Side-chain changes in a nanobody designed against a DUF1040 protein

The target is a DUF1040 family protein from Gammaproteobacteria.

Target sequence: MRNPERIDEILDMIGIIWKKDPDIRFQQLIYTLQSEYSYNHNNVGKIESTTPDGFTQIGYDLFNTEDDQFINYLRERIRQGAQVGNT

Starting nanobody, numbered sequentially along the chain: EVQLVESGGGLVQPGRSLTLSCAASGFKVLYYEVGWYRQAPGKQRELVAAIMVVNADYADSVKGRFTISRDNAKNSIYLQMNSLRPEDTALYYCAAYDKTDGVEKYYWGQGTQVTVSS

The structures and binding effects described here may be plausible, but all are computed and none is measured.

The first candidate carries K28T, in the nanobody's CDR1 loop, and it comes out ahead in the prediction. Lysine lies against target D21 and forms a salt bridge with it, while threonine keeps the contact and offers a hydrogen bond instead. Nearby, binder Y31 switches its hydrogen bond from target D21 to target R77. The benefit may come from the shorter side chain or from this rearrangement of its neighbour. K28T becomes the working design.

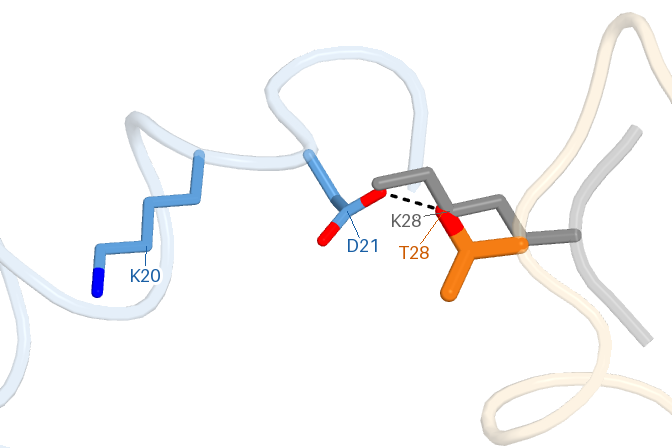
K28T beside target K20 and D21, with the old side chain in gray, the new one in orange and target residues in blue. Each close-up shows one of several predicted models, with close polar atoms joined by dashes; only those that persist from model to model count as bonds in the text.

N55F, in CDR2, is expected to hurt badly. Asparagine hydrogen-bonds to target K46 and Y60 and rests against I58, all on the target's strands. With phenylalanine, the nanobody cannot be placed reliably on the target. The likely reason is that the ring adds bulk and cannot replace the amide's hydrogen bonds.

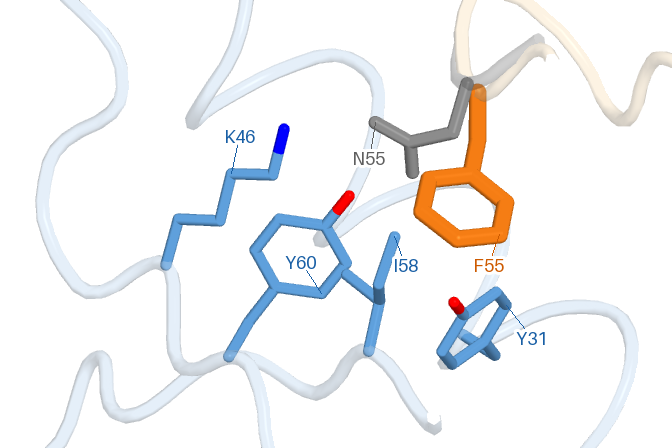
N55F laid onto the earlier pose, with target Y31, K46, I58 and Y60.

T100P, in CDR3, is expected to help. Threonine and proline both only graze target R25, but binder D98 now forms a salt bridge with that arginine. Proline restricts the backbone, so it may hold the loop in a shape that suits this pairing. The working design now carries K28T/T100P.

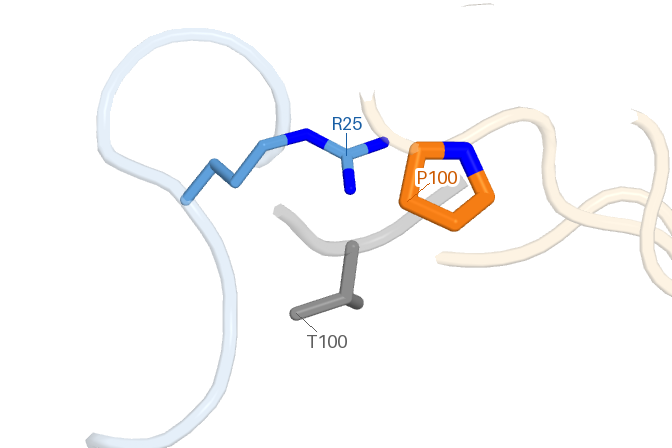
T100P near target R25, with the old binder laid onto the new pose.

With V54Y, in CDR2, the prediction is about level. Valine touches target S35, Y39 and V84, whereas tyrosine lies against E36 and Y39. The ring seems to trade one patch of helical surface for another of similar value, and the change is not carried forward.

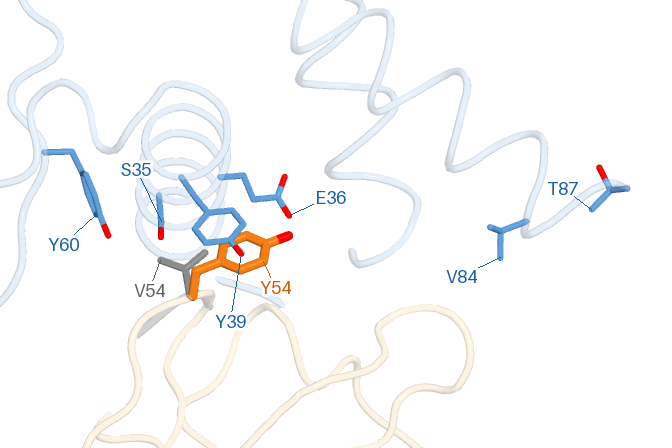
V54Y among target S35, E36, Y39 and V84.

The pair T28K/E104Q comes out behind in the prediction. Lysine replaces threonine's hydrogen bond to target D21 with a salt bridge, and binder Y31 regains its own hydrogen bond to D21. Binder position 104, in CDR3, has no lasting contact with the target as either glutamate or glutamine. That makes lysine the likelier cause, though this candidate cannot separate the two changes.

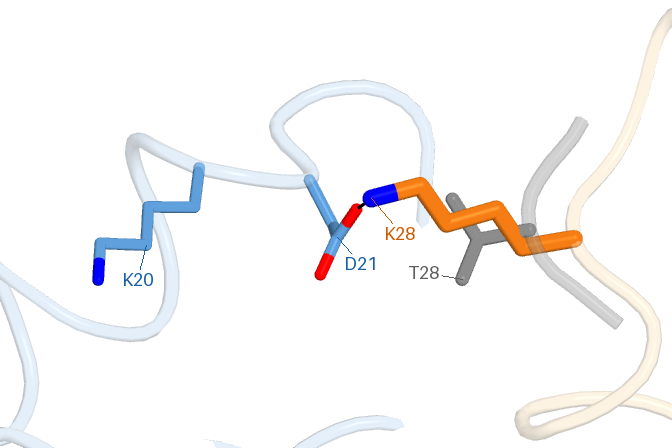
T28K beside target K20 and D21.

T28Y/Y31A falls far behind in the prediction. In the working design, binder Y31 nestles against target D21, I24, L29 and T32, makes a backbone hydrogen bond with Q28 and hydrogen-bonds to R77. Alanine removes its ring and hydroxyl, while tyrosine at binder position 28 puts a large group where a small one meets target D21. No dependable pose emerges, and either change could be responsible.

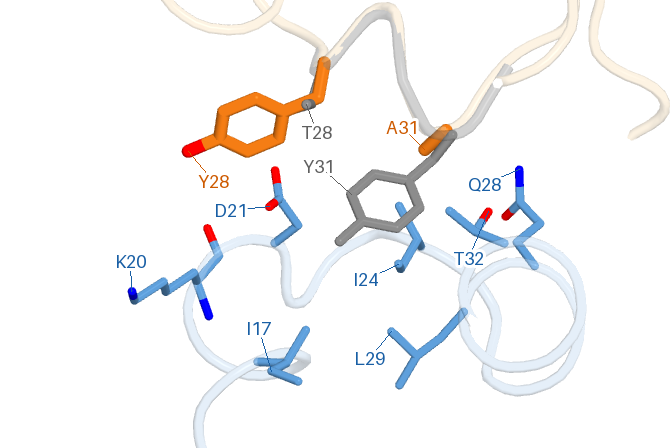
T28Y/Y31A laid onto the earlier pose, with target D21, I24, Q28, L29 and T32.

Back in CDR3, P100D is expected to hurt a great deal. Proline only brushes target R25, and aspartate makes no steady contact at all, although its charge might seem a natural match for arginine. So small a difference in contacts does not explain so large a drop. Losing proline's hold on the loop is one possibility, and repulsion from binder D98 is another.

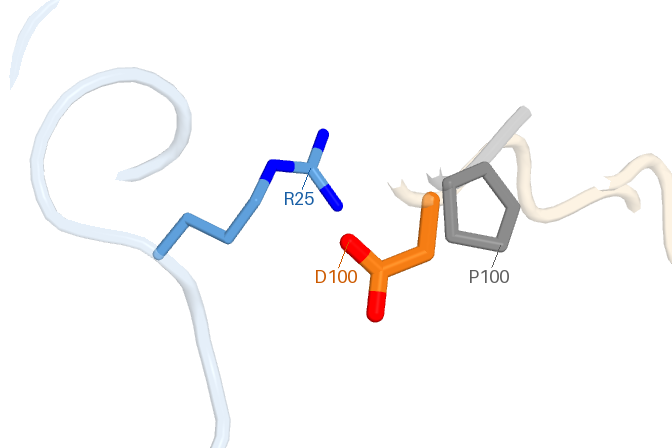
P100D near target R25.

V53A, in CDR2, is expected to make little difference. Valine touches target Y31, T32 and S35, while alanine reaches only the target's Y31. The extra contacts of the branched side chain apparently add little here. The working design keeps valine.

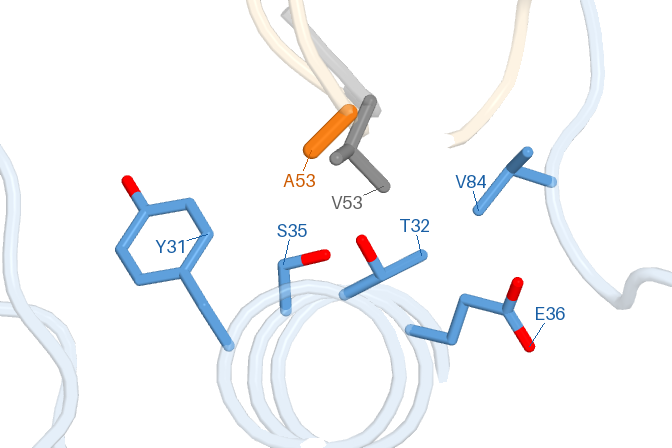
V53A facing target Y31, T32 and S35.

The next candidate, Y32N in CDR1, comes out far behind in the prediction. Binder Y32 lies against target I24 and Q28, and with asparagine in its place the complex has no convincing modelled arrangement. A small polar amide is probably a poor substitute for a broad ring against the nonpolar side chain of isoleucine.

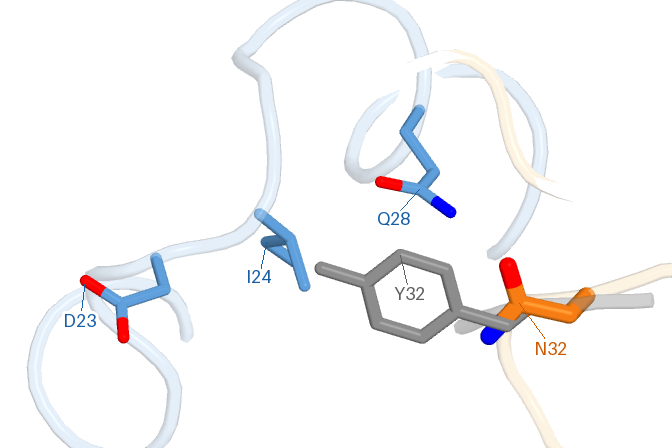
Y32N near target D23, I24 and Q28.

Together, Y32K/V54W are expected to hurt severely. Lysine puts a flexible, charged chain where the binder's ring meets target I24 and Q28. Tryptophan brings much more bulk to the spot where valine meets target S35, Y39 and V84. The resulting pose is too uncertain to read new contacts from, and the loss cannot be assigned to either change alone.

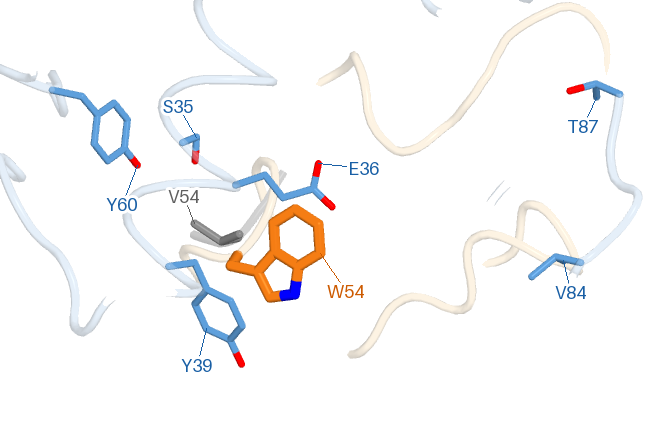
V54W among target S35, E36, Y39 and V84.

T28K on its own is expected to hurt. Lysine again lies against target D21 and forms the salt bridge, and binder Y31 again hydrogen-bonds to D21. Lysine is thus enough to set the design back without E104Q. A salt bridge need not beat a neutral hydrogen bond, perhaps because ordering a long side chain and stripping water from its charge both carry a cost.

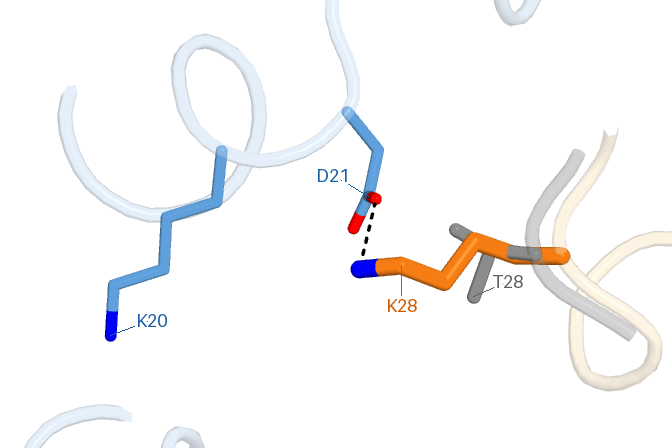
T28K with target K20 and D21.

Y31Q leaves the nanobody far behind in the prediction. Tyrosine spans target D21, I24, L29 and T32 and reaches R77, whereas the glutamine variant finds no trustworthy pose. Glutamine can still form hydrogen bonds, which suggests that the size and flat face of the ring are what this site needs. That reading also fits the earlier candidate containing Y31A.

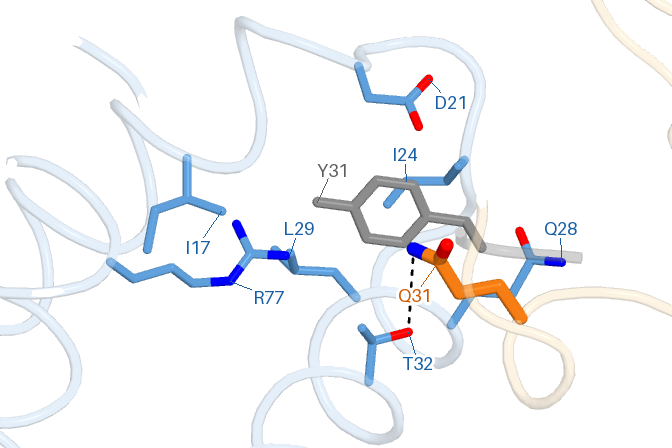
Binder Y31Q among target D21, I24, Q28, L29, T32 and R77.

For T28V/V54W, the prediction is that the changes hurt greatly. Valine is close to threonine in shape but lacks its hydroxyl, so it loses the hydrogen bond to target D21 and hardly reaches that residue. Tryptophan settles against target S35 and E36, giving up the contacts with Y39 and V84. This candidate and the earlier one containing V54W both fare badly, but each carries a second change, so the case against tryptophan remains unproven.

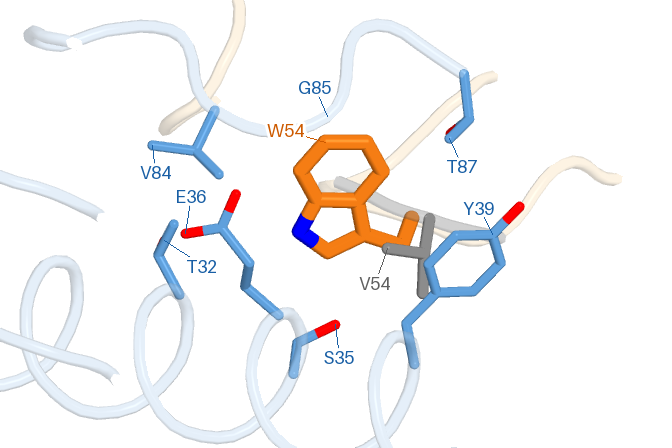
V54W beside target T32, S35, E36, Y39 and V84.

Y32S, in CDR1, is expected to hurt badly. Tyrosine rests against target I24 and Q28, while the much shorter serine keeps no lasting contact with the target. Taken with the asparagine and lysine candidates, this suggests that the position depends on the ring's broad surface, which a polar group alone cannot replace.

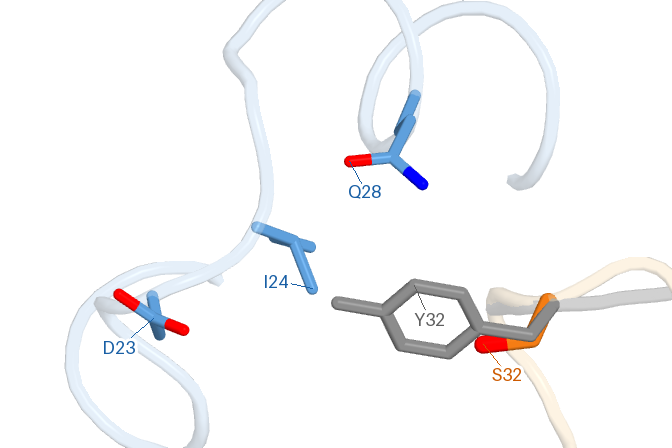
Y32S near target D23, I24 and Q28.

The combination V53A/V54Y comes out ahead in the prediction, although each change alone is about neutral. Alanine keeps only the contact with target Y31, as before. Tyrosine now lies along target S35, E36 and Y39, with a hydrogen bond to E36 and a backbone hydrogen bond to S35, neither of which appears with V54Y alone. A reasonable inference is that a smaller neighbour lets tyrosine settle more closely against the helix. Both changes join the working design.

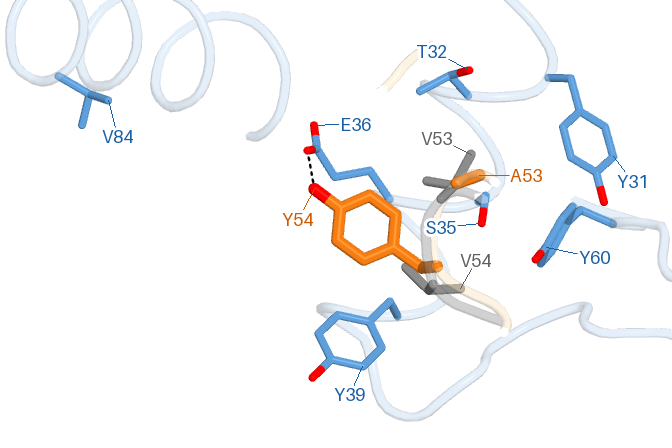
V53A/V54Y beside target Y31, T32, S35, E36 and Y39.

With Y54S, the nanobody comes out far behind in the prediction. Serine keeps the backbone hydrogen bond to target S35 and still touches Y39, but it loses tyrosine's packing against S35 and E36 and its hydrogen bond to E36. Both side chains carry a hydroxyl, so the difference probably lies in the reach and surface that the ring provides. The working design keeps tyrosine.

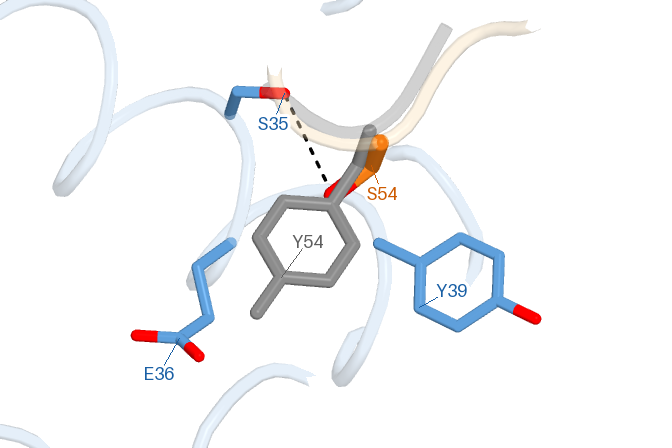
Y54S beside target S35, E36 and Y39.

The best design overall carries K28T/V53A/V54Y/T100P. It comes out far ahead of the starting nanobody in the prediction, and its interface is modelled with moderate confidence.

Final nanobody: EVQLVESGGGLVQPGRSLTLSCAASGFTVLYYEVGWYRQAPGKQRELVAAIMAYNADYADSVKGRFTISRDNAKNSIYLQMNSLRPEDTALYYCAAYDKPDGVEKYYWGQGTQVTVSS

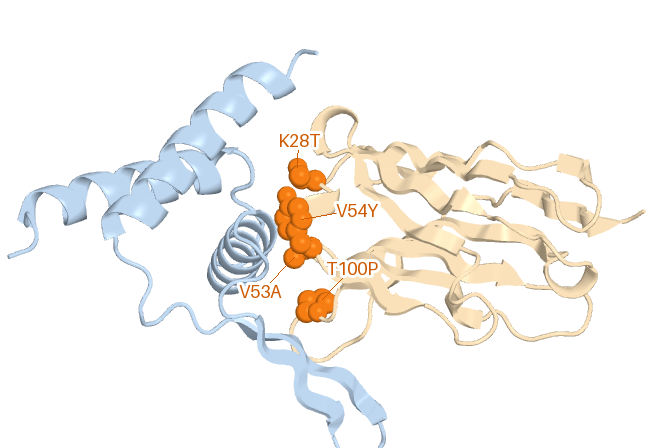
The whole final complex, with the target in pale blue, the binder in pale orange and the side chains that differ from the start as orange spheres.

Against this target, the predictions favor an interface carried mainly by CDR1 and CDR2. In CDR1 they favor aromatic rings at binder positions 31 and 32, with Y31 spread across target D21, I24, L29 and T32 and hydrogen-bonded to R77, and binder Y32 resting on target I24. At binder position 28 the preferred residue is threonine, short and able to hydrogen-bond to target D21.

In CDR2 they favor a small residue at position 53 paired with tyrosine at 54, which lies along the target helix bearing S35, E36 and Y39. Binder N55 supplies a compact amide for hydrogen bonds to target K46 and Y60. In CDR3 they favor proline at position 100, possibly because it helps binder D98 meet target R25.

The predictions argue against trading either of the binder's Y31 and Y32 for a smaller polar side chain, and against lysine at position 28, serine at 54, phenylalanine at 55 and aspartate at 100. Tryptophan at 54, and valine or tyrosine at 28, are suspect as well, though they appear only alongside other changes.